# Mutations in a minibinder against PyrR

The target was the bifunctional protein PyrR from Corynebacterium.

Target sequence: MSDNSGESVVLLSSDDVSRTVARIAHQIIEKTALDSKDAVPIILLGIPSGGVPLAEKLASKIAEFTGTTVPTGSIDITLYRDDLRGKPHRALQPTRIPQGGIDGVTVVLVDDVLYSGRTIRAALDALRDIGRPEQVQLAVLVDRGHRQLPIRADYVGKNIPTARNEDVTVLAKEIDGRDAVLLTKKGE

Starting binder sequence: PSLSERIYRAFARMLAEVHAEVRRMVRAGASADEVHAHQDRRFEEFRERVLGGGARLELLTERNLRRLRAVLRDHERAVLRLLNQ

A model of the two together, with the target as the first chain:
Amino acid sequence: MSDNSGESVVLLSSDDVSRTVARIAHQIIEKTALDSKDAVPIILLGIPSGGVPLAEKLASKIAEFTGTTVPTGSIDITLYRDDLRGKPHRALQPTRIPQGGIDGVTVVLVDDVLYSGRTIRAALDALRDIGRPEQVQLAVLVDRGHRQLPIRADYVGKNIPTARNEDVTVLAKEIDGRDAVLLTKKGE
Amino acid sequence: PSLSERIYRAFARMLAEVHAEVRRMVRAGASADEVHAHQDRRFEEFRERVLGGGARLELLTERNLRRLRAVLRDHERAVLRLLNQ
């Protein structure tokens, strides 16, 4: 059996990612009723770095399916992380809120991987400092389990239970040159 | 001043400069996309030159982290107001 840790396995190909994004977009359309005339407005906020291109992909699919343009932005959580002192992190990026702000809208937070839930808690803290949305929902491409907080996504692309020595990497064309989801087994 | 305080002050100064720059850009007719691109460049430059790619953020005391959150929040609100004019 493989005892050679460090090799990557493709869990979702580029086509798999595309189909998964389309399915999540349909679920968002259905749950928010965003194409009805009485719908509460929605915006998508990507959590950098991987959540930003995913939010853009979702908005593109929603426009394709409904003709509705959903504004997108990004929300930087660096200063709200509770592990800032223990991990190297990519530094701050500017938060980018669509024109009109977040008050009274449905905010869909978008991230690539849901793991402990601590990233999402930090995003909720950052949102609180920006305004008061009507509600906040969560979309993730992958839920890998191992939650440390009572946090669940409203939209999940793929549930991929992992061992603690496994890592899930989401590649985005805009950042990495291709779309994929990889599983890597870490050495002991 | 401590290293944490020097980082905080440099960060706050960068935000004040960016706010003034964005205000001038908006008054000159810049689009939201142009403003966002400008902010991206300024944050990238600050991250590389002052924060060591981000590594120096761990040097901030909890007090200075709270102060930074407040000034960053004010900056984000100010930019949003300028873009909604």
């Amino acid at each position: 059996m493989s005892d050679n840790s460090g090799e990557s396995v493709v869990l979702l190909s580029s086509d798999d990612v595309s189909r998964t994004v389309a399915r999540i977009a349909h679920q968002i359309i259905e749950k928010t009723a965003l194409d009805s005339k009485d719908a509460v407005p929605i915006i998508l906020l990507g959590i950098p770095s991987g959540g930003v291109p995913l939010a853009e992909k979702l908005a593109s699919k929603i426009a394709e399916f409904t003709g509705t343009t959903v504004p997108t932005g990004s929300i930087d959580i660096t200063l709200y992380r509770d592990d800032l002192r223990g991990k190297p992190h990519r530094a701050l990026q500017p938060t980018r809120i669509p024109q009109g702000g977040i008050d009274g809208v449905t905010v869909v937070l978008v991230d690539d991987v849901l793991y402990s839930g601590r990233t999402i808690r930090a995003a909720l803290d950052a949102l609180r400092d920006i305004g008061r949305p009507e509600q906040v929902q969560l979309a993730v491409l992958v839920d890998r389990g191992h939650r440390q907080l009572p946090i669940r996504a409203d939209y999940v692309g793929k549930n991929i239970p992992t061992a603690r020595n496994e890592d899930v990497t989401v590649l985005a064309k805009e950042i990495d040159g291709r779309d994929a989801v990889l599983l890597t087994k870490k050495g002991e | 001043p401590s290293l944490s305080e020097r980082i905080y002050r440099a960060f706050a100064r960068m935000l004040a400069e960016v706010h003034a720059e964005v205000r001038r850009m908006v008054r000159a007719g810049a689009s939201a996309d142009e403003v966002h691109a400008h902010q991206d460049r300024r944050f990238e430059e600050f991250r590389e030159r002052v924060l060591g790619g981000g590594a120096r953020l761990e040097l901030l005391t909890e007090r200075n982290l709270r102060r930074l959150r407040a000034v960053l929040r004010d900056h984000e609100r100010a930019v949003l107001r300028l873009l909604n004019q």

All structures and binding effects described here were predicted by computation, and none was measured experimentally.

## Variant 1: R69M

The starting design served as the first reference, the best design so far. Its R69, on helix 4, lay against target L79 and Y80 and hydrogen-bonded to the L79 backbone. With methionine there, the binder was predicted to bind far more weakly. No reliable bound structure emerged, and the mutation was dropped. Methionine's side chain cannot donate a hydrogen bond, so a lost backbone anchor was a plausible cause.

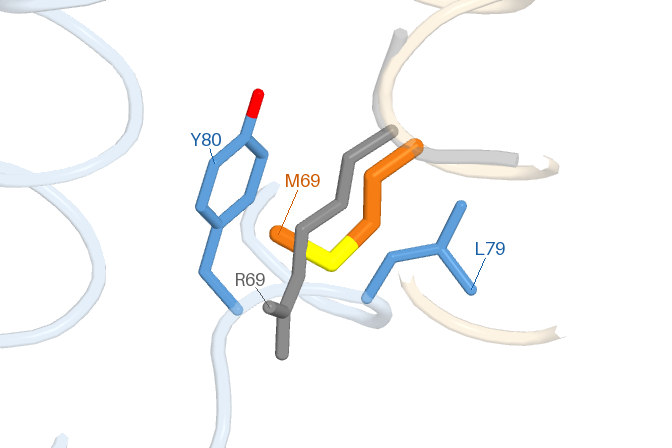
Binder mutation R69M is shown beside target L79 and Y80, with the old side chain in gray, the new one in orange and target residues in blue. Only one of the repeated predictions is pictured each time, with dashes for its possible hydrogen bonds; the text counts only contacts that most of the models share.

## Variant 2: G53W + G54Y

Two binder loop glycines, each only grazing target H89, were replaced with large aromatic residues. The pair was computed to be unfavorable and was set aside. Neither new side chain settled against the target, while binder L57 lost its contact with target L84 and binder E76 its hydrogen bond to target T95. The loop may have needed the flexibility of glycine, though the effects of the two mutations could not be separated.

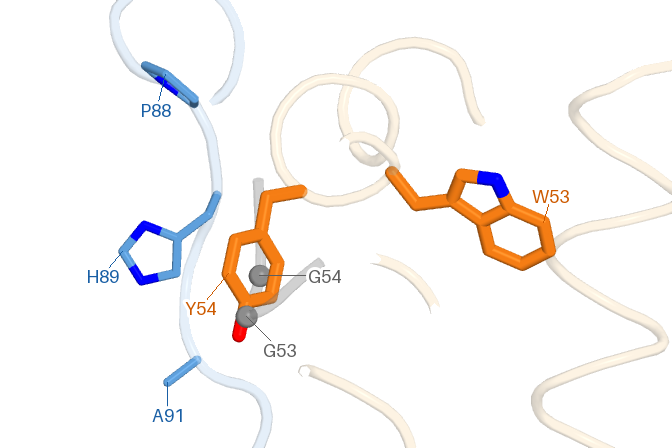
Binder mutations G53W + G54Y are shown with target P88, H89 and A91.

## Variant 3: L60Y

Tyrosine replaced binder L60, a loop residue whose backbone hydrogen-bonded to target R85. This variant was predicted to bind more weakly, so leucine stayed. The backbone bond persisted with Y60, and the contacts did not explain the loss.

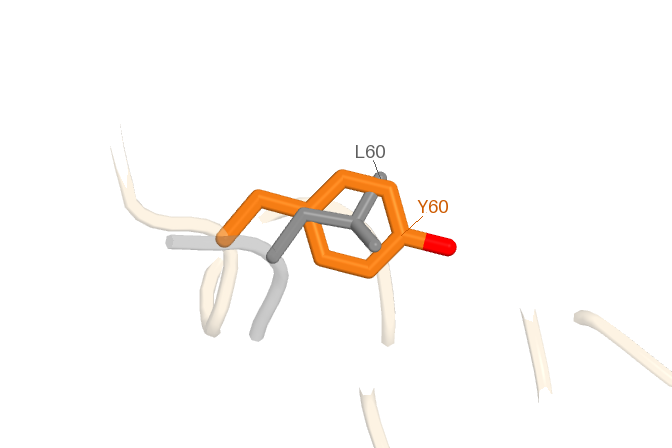
Binder mutation L60Y is shown with no target residue near enough to be drawn.

## Variant 4: L65W

On helix 4, binder L65 rested against target L79 and L84. Enlarging it to tryptophan left predicted binding about the same, and the reference stood. W65 touched the same two leucines, but binder L57 and E58 lost their packing against target L84 and R85, respectively. Any benefit of the larger ring may have been offset by these losses.

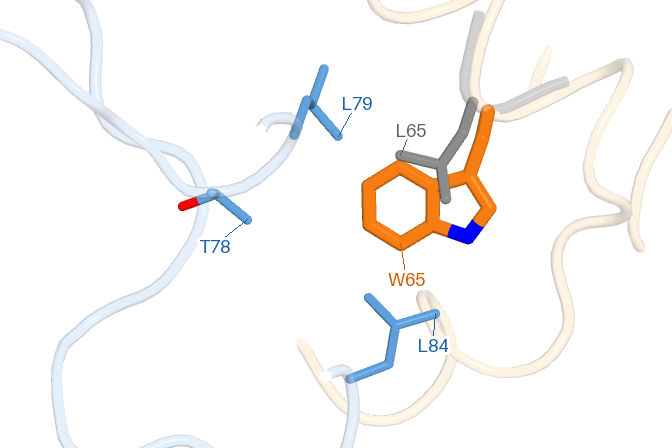
Binder mutation L65W is shown with target T78, L79 and L84.

## Variant 5: L72R

Binder L72, also on helix 4, made a nonpolar contact with target L79. The change to arginine was computed to be roughly neutral and was not kept. R72 lay against target D76, formed a salt bridge with it, and hydrogen-bonded to target T95 and the backbone of target Q93. These bonds perhaps only repaid the cost of giving up the leucine contact and stripping water from a charged group.

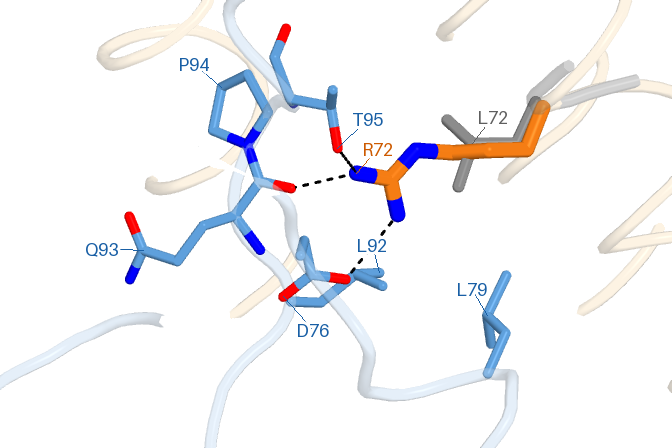
Binder mutation L72R is shown with target D76, L79 and L92 through T95.

## Variant 6: E62N

Asparagine replaced binder E62, a helix 4 residue in marginal contact with target R85. Predicted binding was essentially unchanged, and glutamate was retained. N62 hydrogen-bonded to target R85, while binder F43 lost its contact with target L92, so gain and loss may have cancelled.

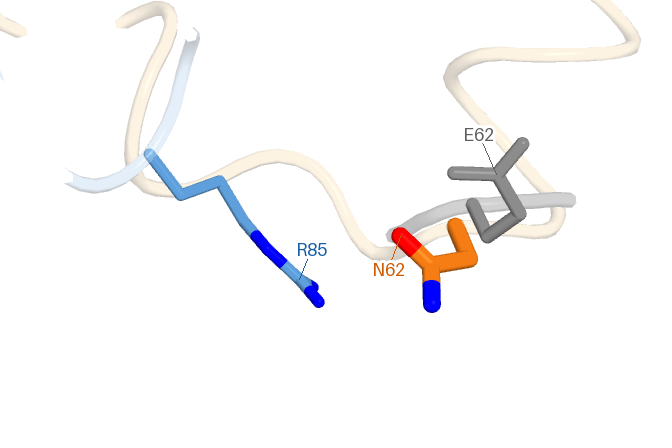
Binder mutation E62N is shown with target R85.

## Variant 7: R69M + L72F

This variant altered two helix 4 residues that touched target L79: L72, and R69, which also bonded to the L79 backbone and met target Y80. The combination was computed to be strongly unfavorable and was discarded. Both new side chains still touched target L79, and M69 still reached Y80, but the hydrogen bond was gone. Since R69M alone had caused a large predicted loss, it probably accounted for this one, suggesting that packing could not replace arginine's charged, hydrogen-bonding tip.

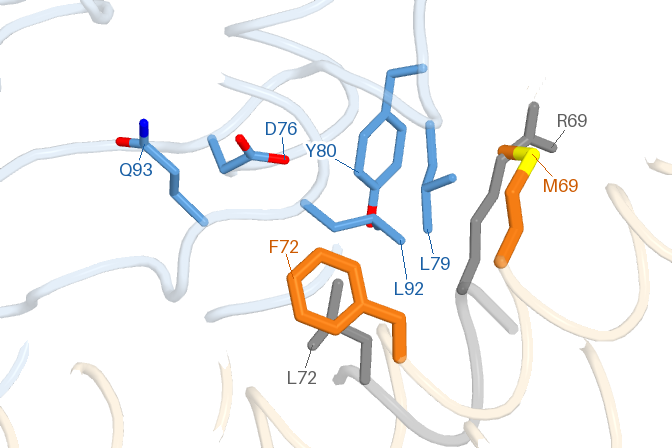
Binder mutations R69M + L72F are shown with target D76, L79, Y80, L92 and Q93.

## Variant 8: R69E

Glutamate reversed the charge of binder R69, the partner of target L79 and Y80. The variant was predicted to bind much more weakly, leaving the reference in place. It could not be placed on the target with confidence. A carboxylate cannot donate a hydrogen bond to a backbone carbonyl, so glutamate probably shared methionine's shortcoming.

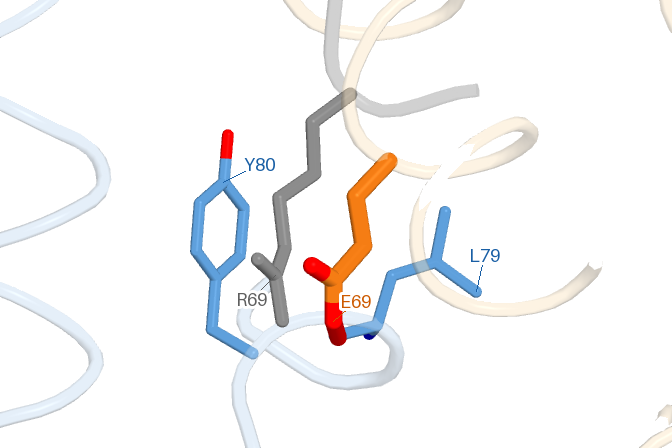
Binder mutation R69E is shown with target L79 and Y80.

## Variant 9: L72I

Binder L72, which leaned on target L79, was exchanged for its isomer isoleucine. The computed effect was negligible, and leucine was kept. I72 only brushed target L79, and binder F43 lost its contact with target L92. Together with L72R, this suggested that close packing on L79 from position 72 was dispensable.

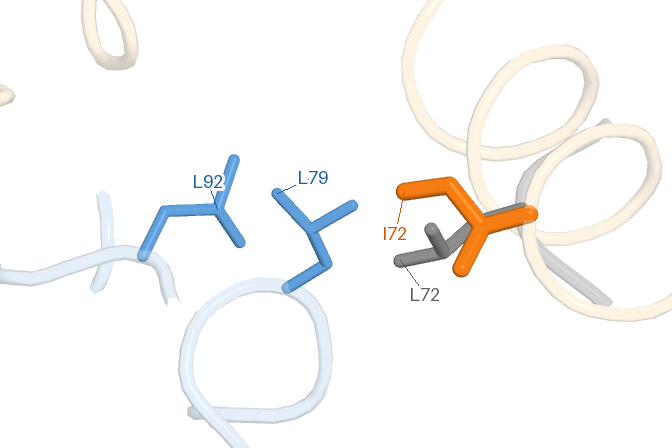
Binder mutation L72I is shown with target L79 and L92.

## Variant 10: R47N

On helix 2, binder R47 touched target A91 and hydrogen-bonded to the backbone of target L92. With asparagine in its place, the binder was predicted to bind more tightly, and this variant became the reference. N47 preserved both interactions and also packed against target L92, as binder L51 now did too. The shorter side chain probably let helix 2 fit more closely around this leucine while still satisfying its backbone.

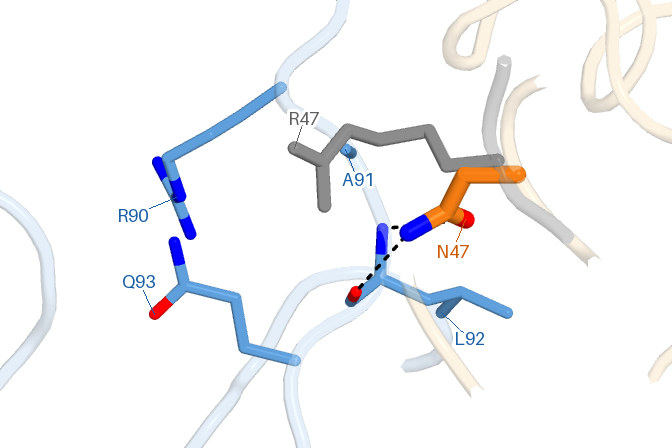
Binder mutation R47N is shown with target R90, A91, L92 and Q93.

## Variant 11: R69W + L80H

Two helix 4 residues were mutated in the reference carrying R47N. Binder R69 held target L79 and Y80 as before, and binder L80 lay against target I97 and G101. The pair was computed to be highly unfavorable and was not carried forward. No dependable complex was obtained. The loss agreed with the other replacements of R69, but the share due to L80H remained unknown.

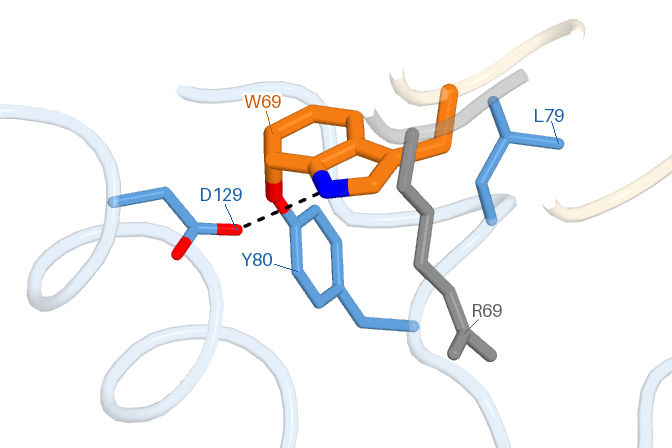
Binder mutation R69W is shown with target L79, Y80 and D129.

## Variant 12: R69E

Glutamate was placed at position 69 again, now alongside N47, removing the arginine that bonded to the target L79 backbone and touched Y80. The binder was predicted to bind far more weakly, and the reference was unchanged. The modelled binding mode was again uncertain. The added packing on helix 2 apparently could not make up for losing R69.

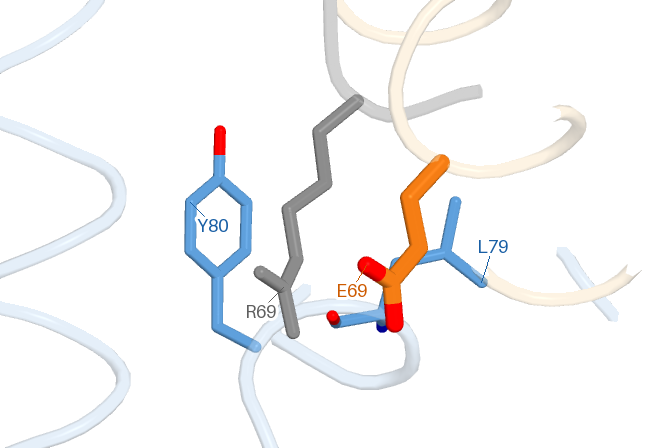
Binder mutation R69E is shown beside target L79 and Y80.

## Variant 13: N84T

Near the end of helix 4, binder N84 hydrogen-bonded to the backbone of target G100. Threonine made little difference to predicted binding and was not adopted. T84 gave up that bond and rested on target Q99, while binder E58 gained a hydrogen bond to the backbone of target G86. The exchanged interactions were probably of similar value.

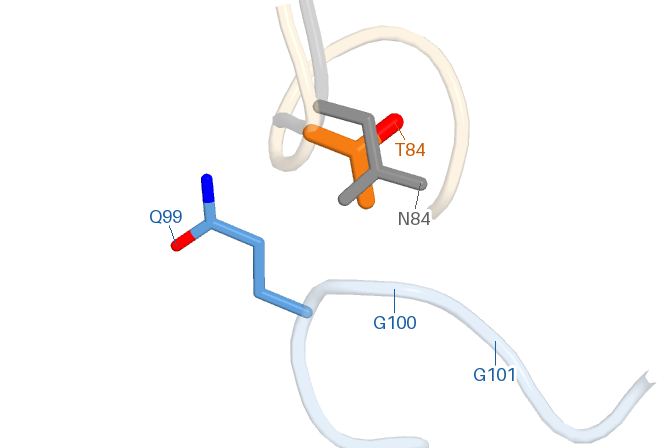
Binder mutation N84T is shown with target Q99, G100 and G101.

## Variant 14: N84H

The same binder asparagine, bonded to the target G100 backbone, was next changed to histidine. This variant was predicted to bind about as tightly as the reference, which was retained. H84 likewise traded the bond for contact with target Q99, suggesting that this helix end tolerated different polar side chains.

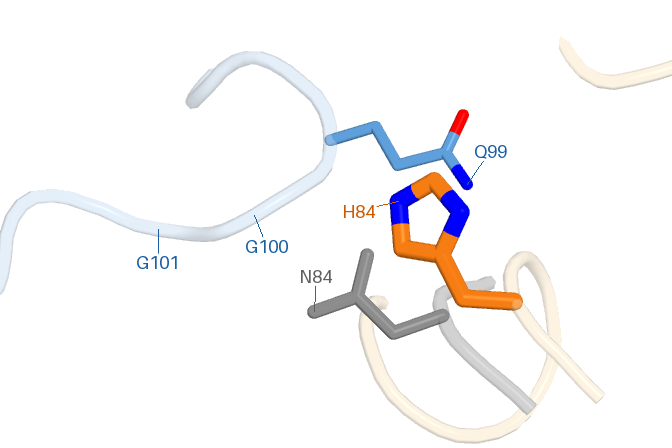
Binder mutation N84H is shown with target Q99, G100 and G101.

## Variant 15: Q39R

Binder Q39, on helix 2, sat against target P94. Its mutation to arginine was computed to be favorable and joined R47N in the reference. R39 kept the proline contact and added a hydrogen bond to the backbone of target T95. Binder E76 shifted its hydrogen bond from the side chain of T95 to its backbone, and the backbone of binder H36 lost a bond to target R96. Arginine's longer reach to the target backbone was a likely source of the gain, although these rearrangements may also have mattered.

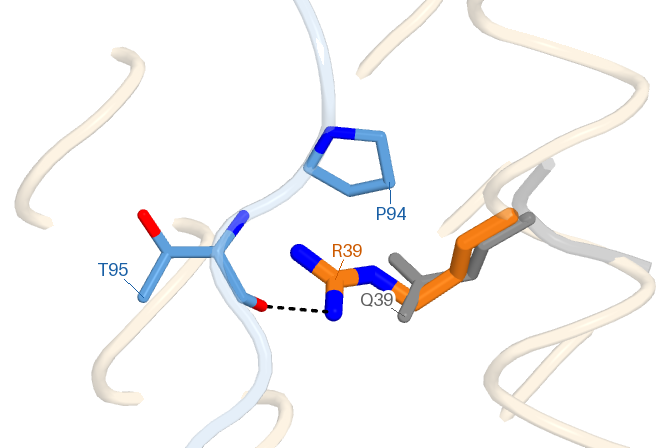
Binder mutation Q39R is shown with target P94 and T95.

## Variant 16: E58A + E76N

Two binder glutamates were replaced together. E58, on helix 3, lay against target R85, while E76, on helix 4, touched target T95 and bonded to its backbone. The variant was predicted to bind more tightly, and both mutations entered the reference. A58 still touched target R85, whereas N76 scarcely reached T95, so the contacts did not explain the gain. Removing charged groups may have lowered the cost of shedding water at the interface, but neither mutation was tested alone.

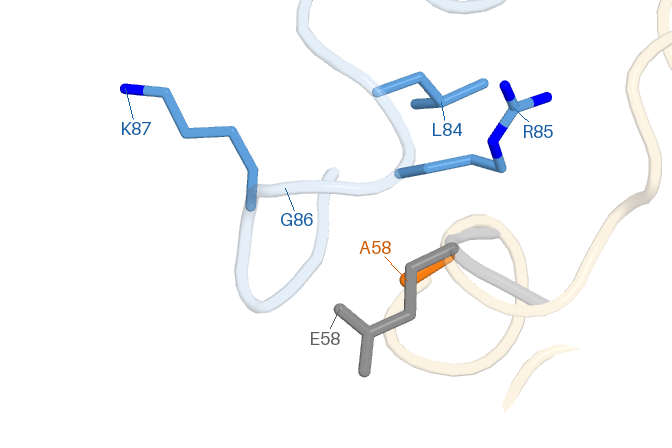
Binder mutation E58A is shown with target L84, R85, G86 and K87.

## Q39R + R47N + E58A + E76N

The best design of the series carried these four mutations. It was predicted to bind far more tightly than the starting design, and its interface was modelled with confidence.

Final binder sequence: PSLSERIYRAFARMLAEVHAEVRRMVRAGASADEVHAHRDRRFEEFNERVLGGGARLALLTERNLRRLRAVLRDHNRAVLRLLNQ

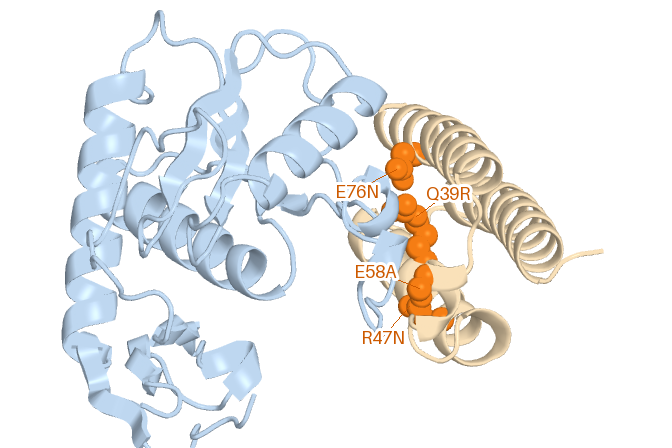
The whole final complex is shown with the target in pale blue, the binder in pale orange and the side chains that differ from the start as orange spheres.

## What the predictions favor in a PyrR binder

The predictions favored side chains that both packed against the target and hydrogen-bonded to its backbone. Arginine at binder position 69, on target L79 and Y80, was the clearest case, since every variant lacking it was computed to be strongly unfavorable. Asparagine at 47, on target A91 and L92, and arginine at 39, on target P94 and T95, followed the same pattern.

Nonpolar residues accompanied these anchors. Binder F11, F43 and L51 covered target L92; binder L57, L65 and L68 covered the patch formed by target L79 and L84; and binder L80 met target I97. Binder D40 and E62 formed salt bridges with target R96 and R85, respectively. Most of these positions were not varied alone, so their importance was inferred from the modelled structure.

The predictions also favored smaller, uncharged residues at binder positions 58 and 76 as a pair, and were indifferent to the single mutations tried at 62, 65, 72 and 84. They argued against replacing binder R69, putting aromatic residues at both 53 and 54, or placing tyrosine at 60.